The target was a CUB domain-containing protein.

Target sequence: NRLFVVVAALLQVAYSVQLTGMYGDFTSPGFPNSYPINTKVVWNITVPDGYMIKIYFTHFNLEPSYLCEYDYVKIISEEQEQATFCGETSTDTEETPGEKAIHSNSNAMSVVFNSDYSNEKRFTGFRAFYTAE

Starting nanobody, numbered sequentially along the chain: EVQLQASGGGLVQPGGSLRLSCAASGILSSFNLMSWYRQAPGKQREVVATIRNDGSTQYQDSVEGRFTISRDMAKNTVYLQMNSLKPEDTAVYFCNAIRFTDSLGEYWGQGTQVTVSS

Modelled complex:
């Protein structure tokens, strides 16, 4: 029992990616296939001083959960959460990014992807594009 | 205005091959990435393969090793070489291009039918 708990805790995968271009794109791990479980990825976007960042999603398909508690994409700028997304379509408790741009409040933005221990319907994740503005 | 024209679909026996073409009215290097999508009856459209400006590619697992996305910059054309075709590959195939500068431009071609008869 203790060994199972310790092994489960050590199976989480977490890493970050640094992005410094004036524009770029990135996807969840495994895109266009199902994203892995128990995974956290942070994309840290930094553009030159004097610019801000806007980001768009051309694909968004994450397992829905109450208030995006488990699988999610969070947009953070200056330690302030700009948005949290999950699901396939927007509902009362889950929001998807749709076609709208999400804006940073500085020259830096962090995008946080998190998945929990299940992906039974094989959700495929996201594809995002950012540009300095 | 950007126009994408997909062609090359058809009827083929299982195990056969087809090559889809997507001719663009603009210069291919002006797009950040180009993709092939497919849609089977009653299903959602799905990404099959993507090629980026730097030449890197991504594939859906069900087609990796069988399909190859490529492009010819001189002809402004993106290709999808489809080998070892299976009945499950039957779908309408669409090409897609993304041009991303200060705003997102997404462009779609007309579909071309691929049918793999069992």
């Amino acid at each position: 029992n203790r060994l199972f708990v310790v092994v489960a805790a050590l199976l989480q995968v977490a890493y970050s990616v640094q992005l410094t271009g004036m524009y770029g794109d990135f996807t969840s791990p495994g895109f266009p296939n199902s994203y892995p479980i128990n995974t956290k990825v942070v994309w840290n976007i930094t553009v030159p001083d004097g610019y801000m960042i806007k980001i768009y999603f051309t694909h968004f398909n994450l397992e829905p959960s109450y208030l995006c508690e488990y699988d999610y994409v969070k947009i953070i700028s200056e330690e302030q959460e700009q948005a949290t997304f999950c699901g396939e379509t927007s509902t009362d408790t889950e929001e998807t990014p749709g076609e709208k741009a999400i804006h940073s409040n500085s020259n830096a933005m962090s995008v946080v992807f998190n998945s929990d221990y299940s992906n039974e319907k094989r959700f495929t994740g996201f594809r995002a594009f950012y540009t300095a503005e | 205005e950007v126009q994408l024209q997909a062609s090359g679909g058809g009827l083929v026996q299982p195990g056969g091959s087809l090559r889809l073409s997507c001719a663009a009215s603009g210069i291919l290097s002006s797009f950040n990435l180009m993709s092939w999508y497919r849609q089977a009856p009653g299903k959602q459209r799905e990404v099959v393969a993507t090629i980026r400006n730097d030449g890197s590619t991504q594939y859906q697992d069900s087609v990796e090793g069988r399909f190859t996305i490529s492009r010819d910059m001189a002809k402004n054309t993106v290709y999808l070489q489809m080998n070892s075709l299976k009945p499950e590959d039957t779908a309408v195939y669409f090409c897609n291009a993304i041009r991303f500068t200060d705003s997102l431009g997404e462009y779609w071609g007309q579909g071309t039918q691929v049918t793999v008869s069992s």

All structures and binding changes described here were computed, and none was checked by measurement.

## Round 1: R52K

R52, in the binder's CDR2, formed a salt bridge with target D25 but lay near the like-charged target R127. With R52K, the binder was predicted to perform like the reference, the best design so far, which remained the starting sequence. Lysine preserved the salt bridge, suggesting that either positive side chain could serve.

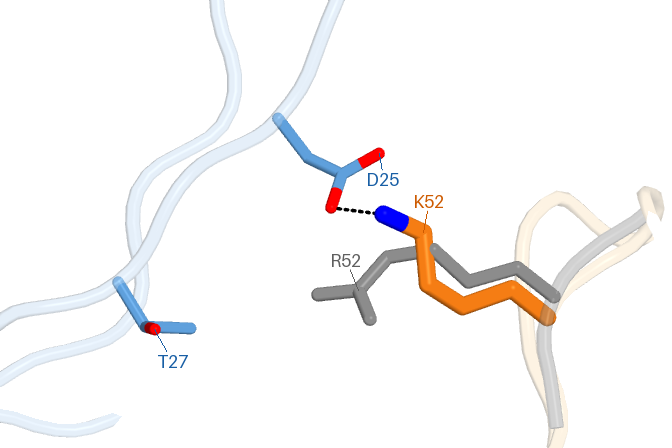
R52K beside target D25 and T27, with the old side chain in gray, the new one in orange and target residues in blue. The close-ups each come from a single predicted structure, whose polar contacts are dashed; only those that persist from model to model count as bonds in the text.

## Round 2: L104I

Binder L104, in CDR3, rested against target Y56, T58 and F129. The predicted consequence of L104I was a loss in complex formation. No reliable pose emerged, but isoleucine branches closer to the backbone and may have fitted this surface less well.

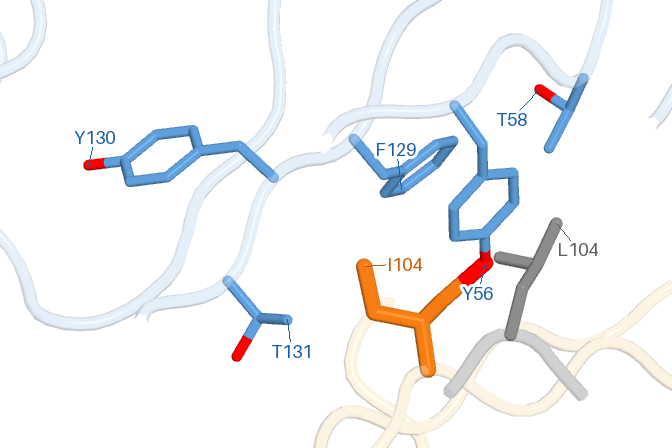
L104I with target Y56, T58 and F129.

## Round 3: L33F/Y59F/D102E

Binder L33, in CDR1, contacted target F129, while the backbones of binder Y59 and D102 hydrogen-bonded to target N33 and K54, respectively. The triple variant was predicted to bind less tightly than the reference. Its placement was uncertain, and no single mutation could be blamed.

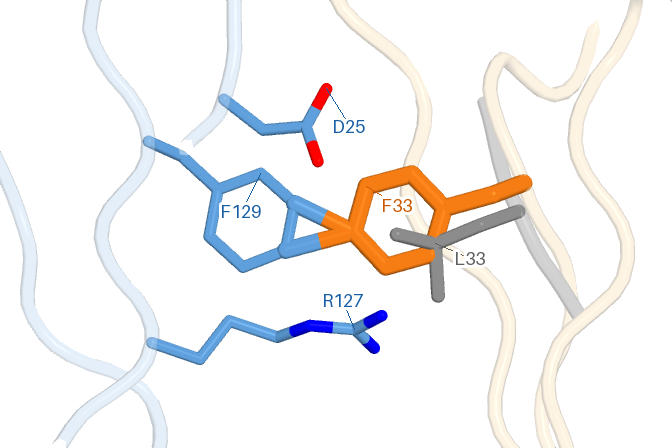
L33F with target D25, R127 and F129.

## Round 4: R52K/Q58N/L104T

These mutations altered the binder's salt bridge to target D25, the hydrogen bond from binder Q58 to the target F31 backbone, and the packing at binder L104. Predicted affinity was greatly reduced, and the pose was unresolved. Since R52K alone had been neutral, the shorter asparagine or the smaller, polar threonine was the likelier cause.

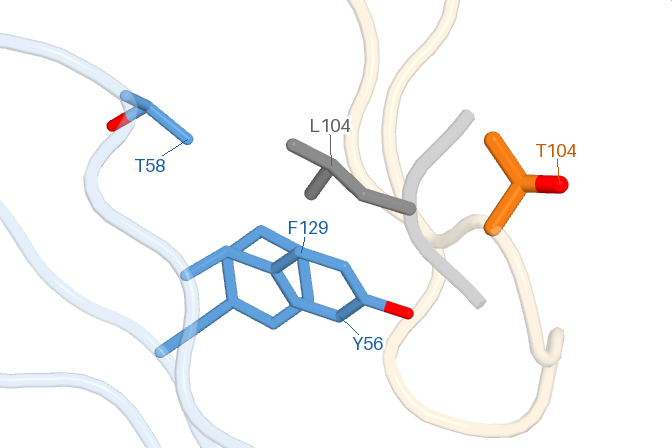
L104T with target Y56, T58 and F129.

## Round 5: F100Y

Binder F100, in CDR3, lay against target Y56, F129, Y130 and T131. With F100Y, modelled binding deteriorated. No dependable structure showed why, although the added hydroxyl may have been hard to accommodate on this largely aromatic patch.

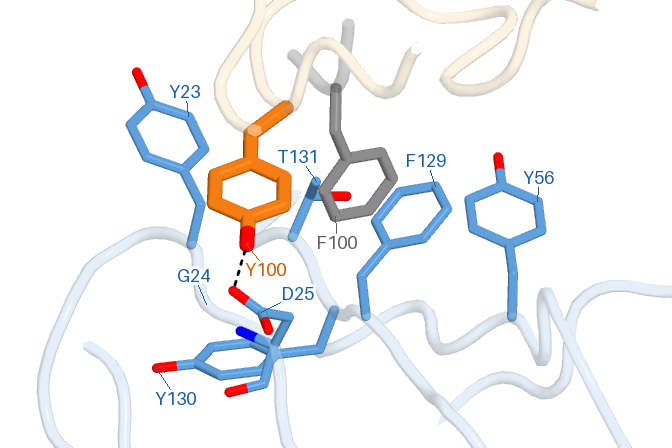
F100Y with target Y56, F129, Y130 and T131.

## Round 6: L33F/F100M/D102T

Binder L33 and F100 both touched target F129, and the backbone of binder D102 bonded to target K54. The variant was predicted to underperform the reference and could not be placed with confidence. It shared L33F with round 3, hinting that a ring was too bulky there, though that mutation was never isolated.

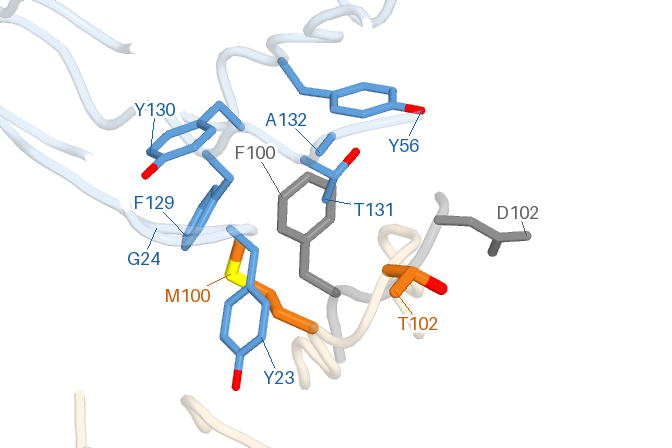
F100M/D102T with target Y56, F129, Y130 and T131.

## Round 7: L33I/I98F/D102R

Binder L33 and the CDR3 residue I98 both leaned on target F129, while binder D102 adjoined target K54. The computed effect on complex formation was a large loss. Without a trustworthy pose, crowding around target F129 and repulsion between the new arginine and target K54 remained only possibilities.

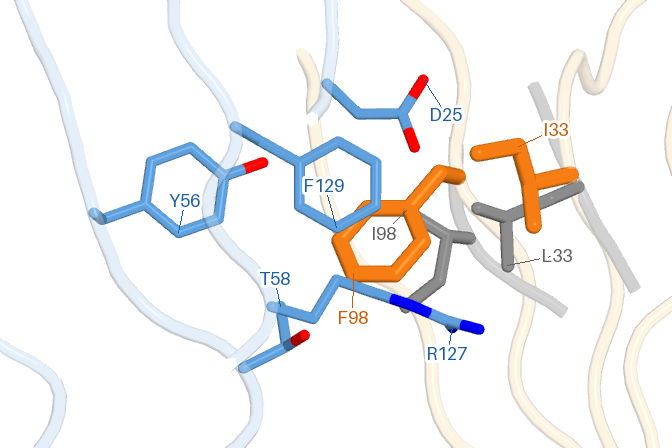
I98F/L33I with target Y56, T58, R127 and F129.

## Round 8: L33V/Q58N/T101S

Binder L33 touched target F129, Q58 bonded to the target F31 backbone, and the backbone of binder T101 bonded to target T131. The variant was expected to bind much less tightly than the reference. Its orientation was unclear, but every substitution removed a carbon, so contacts may have fallen out of reach.

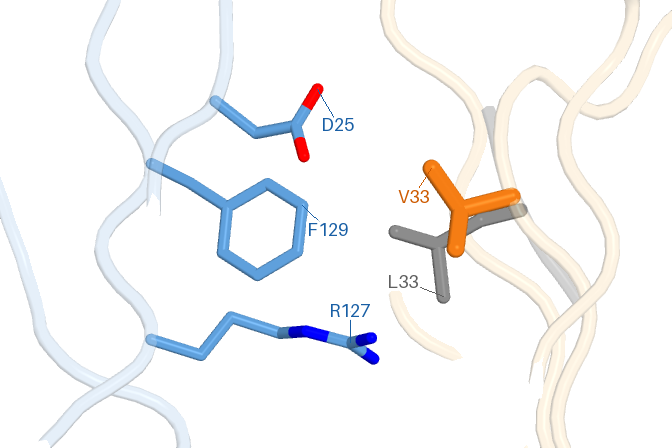
L33V with target D25, R127 and F129.

## Round 9: S35K/Y59M/F100I

Binder S35 grazed target R127, the Y59 backbone bonded to target N33, and F100 covered the target's aromatic patch. Predicted affinity fell sharply, and no convincing complex was obtained. A lysine near target R127 could have been repelled, although either other mutation might have contributed.

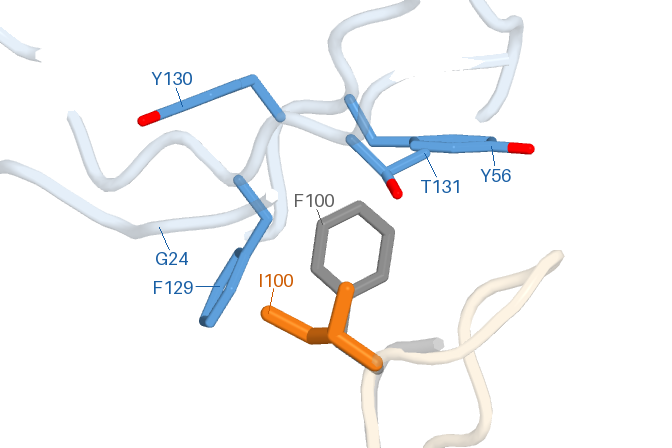
F100I, with the variant laid onto the earlier design's pose, beside target Y56, F129, Y130 and T131.

## Round 10: R52K/Q58E/Y59F

In the binder's CDR2, R52 paired with target D25, Q58 bonded to the target F31 backbone, and the Y59 backbone bonded to target N33. Modelled binding improved, and this variant became the reference.

Binder E58 now formed a salt bridge with target R127. Binder K52 still paired with target D25 and sat near target R127, while binder F59 kept the backbone bond. Elsewhere, binder N32 gained packing against target F129, binder L104 lost it, and binder T101 lost its bond to target T131. The new charge pair was a plausible source of the gain, but Q58E was not tested alone.

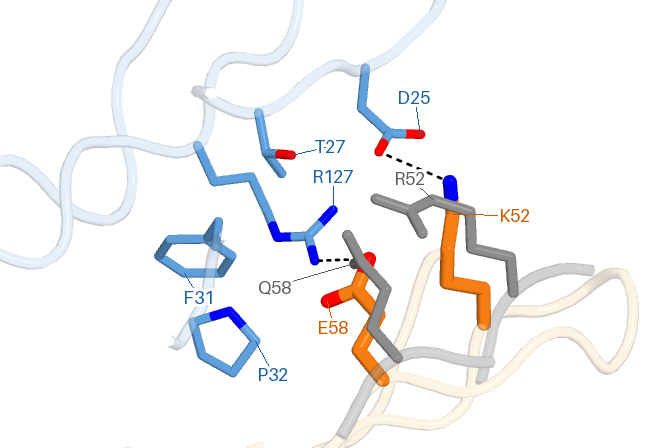
Q58E/R52K with target D25, F31, P32 and R127.

## Round 11: I98V

In the new reference, binder I98 contacted target T58 and F129. The I98V variant was predicted to underperform that reference. Valine reached the same residues, so the contacts did not explain the decline, though the smaller side chain may have buried less nonpolar surface.

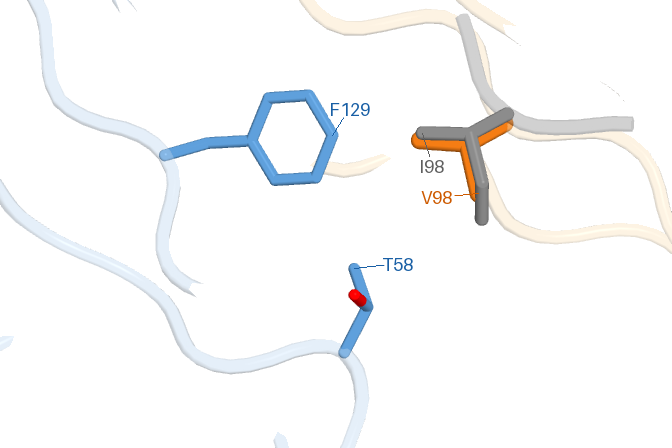
I98V with target T58 and F129.

## Round 12: L33Y/F100A/T101D

Binder L33 now lay against target R127 and F129, F100 covered the aromatic patch, and T101 only brushed target T131. The predicted result was a large loss in complex formation, with no credible pose. Alanine would have removed most of the packing at position 100, but the added ring and charge could also have mattered.

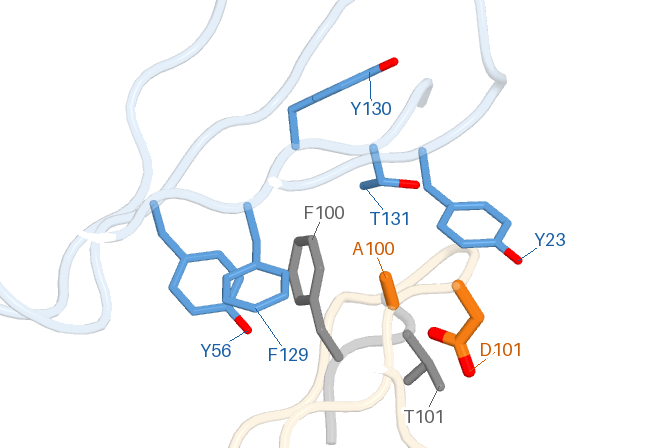
F100A/T101D with target Y56, F129, Y130 and T131.

## Round 13: F100L

Binder F100 still rested on target Y56, F129, Y130 and T131. Taken alone, F100L was predicted to tighten binding, and it was carried into the reference. Leucine retained all these partners, and binder L104 regained contact with target F129. A compact hydrophobic side chain may have let CDR3 settle more closely than phenylalanine or tyrosine did. Shape probably mattered too, since the variants containing methionine, isoleucine or alanine had fared poorly, albeit alongside other mutations.

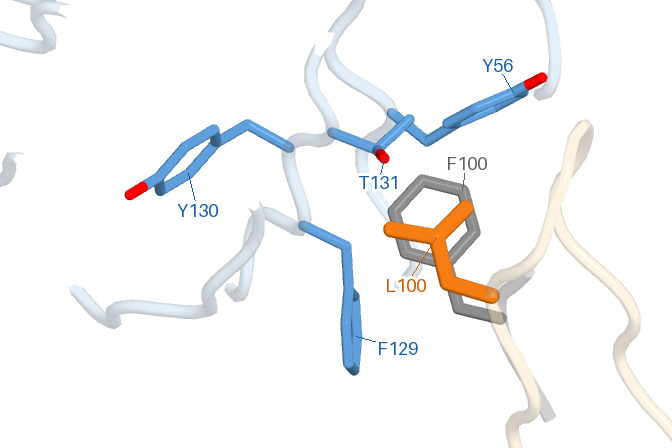
F100L with target Y56, F129, Y130 and T131.

## Round 14: T50Q

Binder T50, in CDR2, had initially hydrogen-bonded to target R127 but made only slight contact with it in the reference. After T50Q, computed affinity was much reduced. Glutamine formed a hydrogen bond to target R127, yet binder L100 lost contact with target Y130. The longer side chain may have disturbed the surrounding fit at a cost that outweighed the bond.

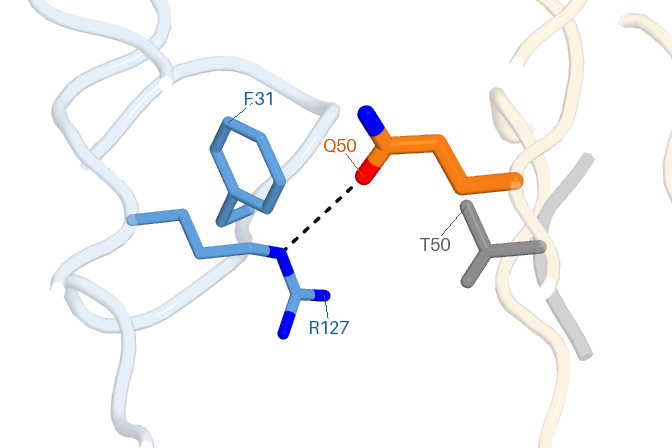
T50Q with target F31 and R127.

## Round 15: D102N/S103T/L104I

The backbone of binder D102 bonded to target K54, S103 skimmed target K54 and Y56, and L104 lay against target Y56, T58 and F129. Predicted binding deteriorated markedly. The nanobody adopted a different pose, in which its N102 grazed target Q18 and its T103 and I104 made no stable contact. L104I probably contributed, having been unfavorable alone in round 2.

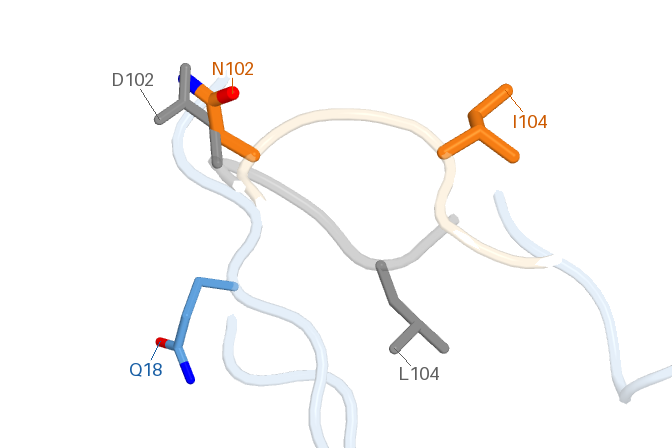
L104I/D102N with target Q18, with the old binder laid onto the new pose.

## Round 16: D102E

Binder D102 engaged target K54 through its backbone. With D102E, the binder was predicted to perform like the reference, which was retained. Glutamate kept the bond, although binder L100 lost contact with target Y130. Preserving both the backbone interaction and the charge probably explained the tolerance.

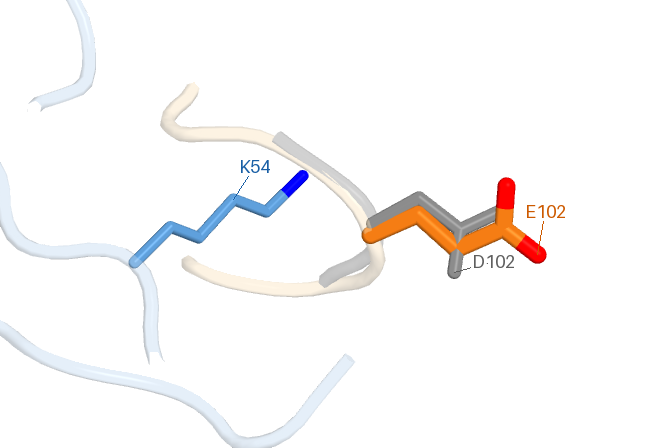
D102E with target K54.

## The resulting design and the target's preferences

The best design carried R52K/Q58E/Y59F/F100L and was predicted to bind far better than the starting nanobody, with moderate confidence in the modelled interface.

Final sequence: EVQLQASGGGLVQPGGSLRLSCAASGILSSFNLMSWYRQAPGKQREVVATIKNDGSTEFQDSVEGRFTISRDMAKNTVYLQMNSLKPEDTAVYFCNAIRLTDSLGEYWGQGTQVTVSS

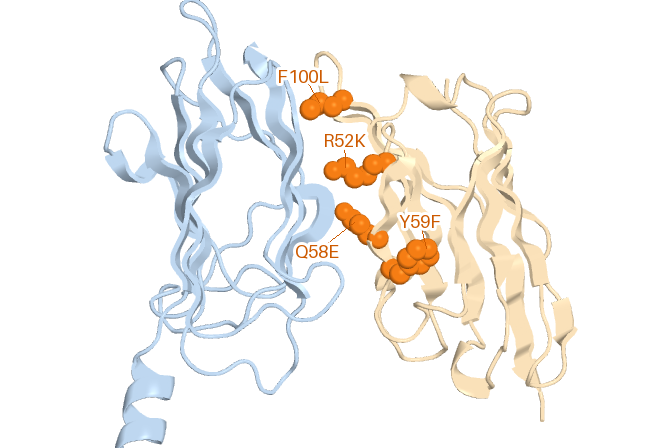
The final complex, with the target in pale blue, the binder in pale orange and side chains differing from the start as orange spheres.

The predictions favored close nonpolar packing on the target strands around Y56, T58 and F129. Single mutations supported leucine over phenylalanine or tyrosine at binder position 100, leucine over isoleucine at 104, and isoleucine over valine at 98. Binder N32 and L33 also contacted target F129, although L33 was only ever changed in combination.

Beside this patch, the models favored complementary charges: lysine or arginine at binder position 52 facing target D25 and, less certainly, glutamate at 58 facing target R127. Binder position 102 bonded to target K54 through its backbone and accepted either acidic residue. The target loop at P32 and N33 was held by the backbone of binder F59 and by framework residues V47 and D61, which were never varied.

The predictions argued against branching near the backbone at binder position 104, an added hydroxyl at 100, a smaller side chain at 98, and glutamine in place of the small threonine at 50, even though it supplied a hydrogen bond.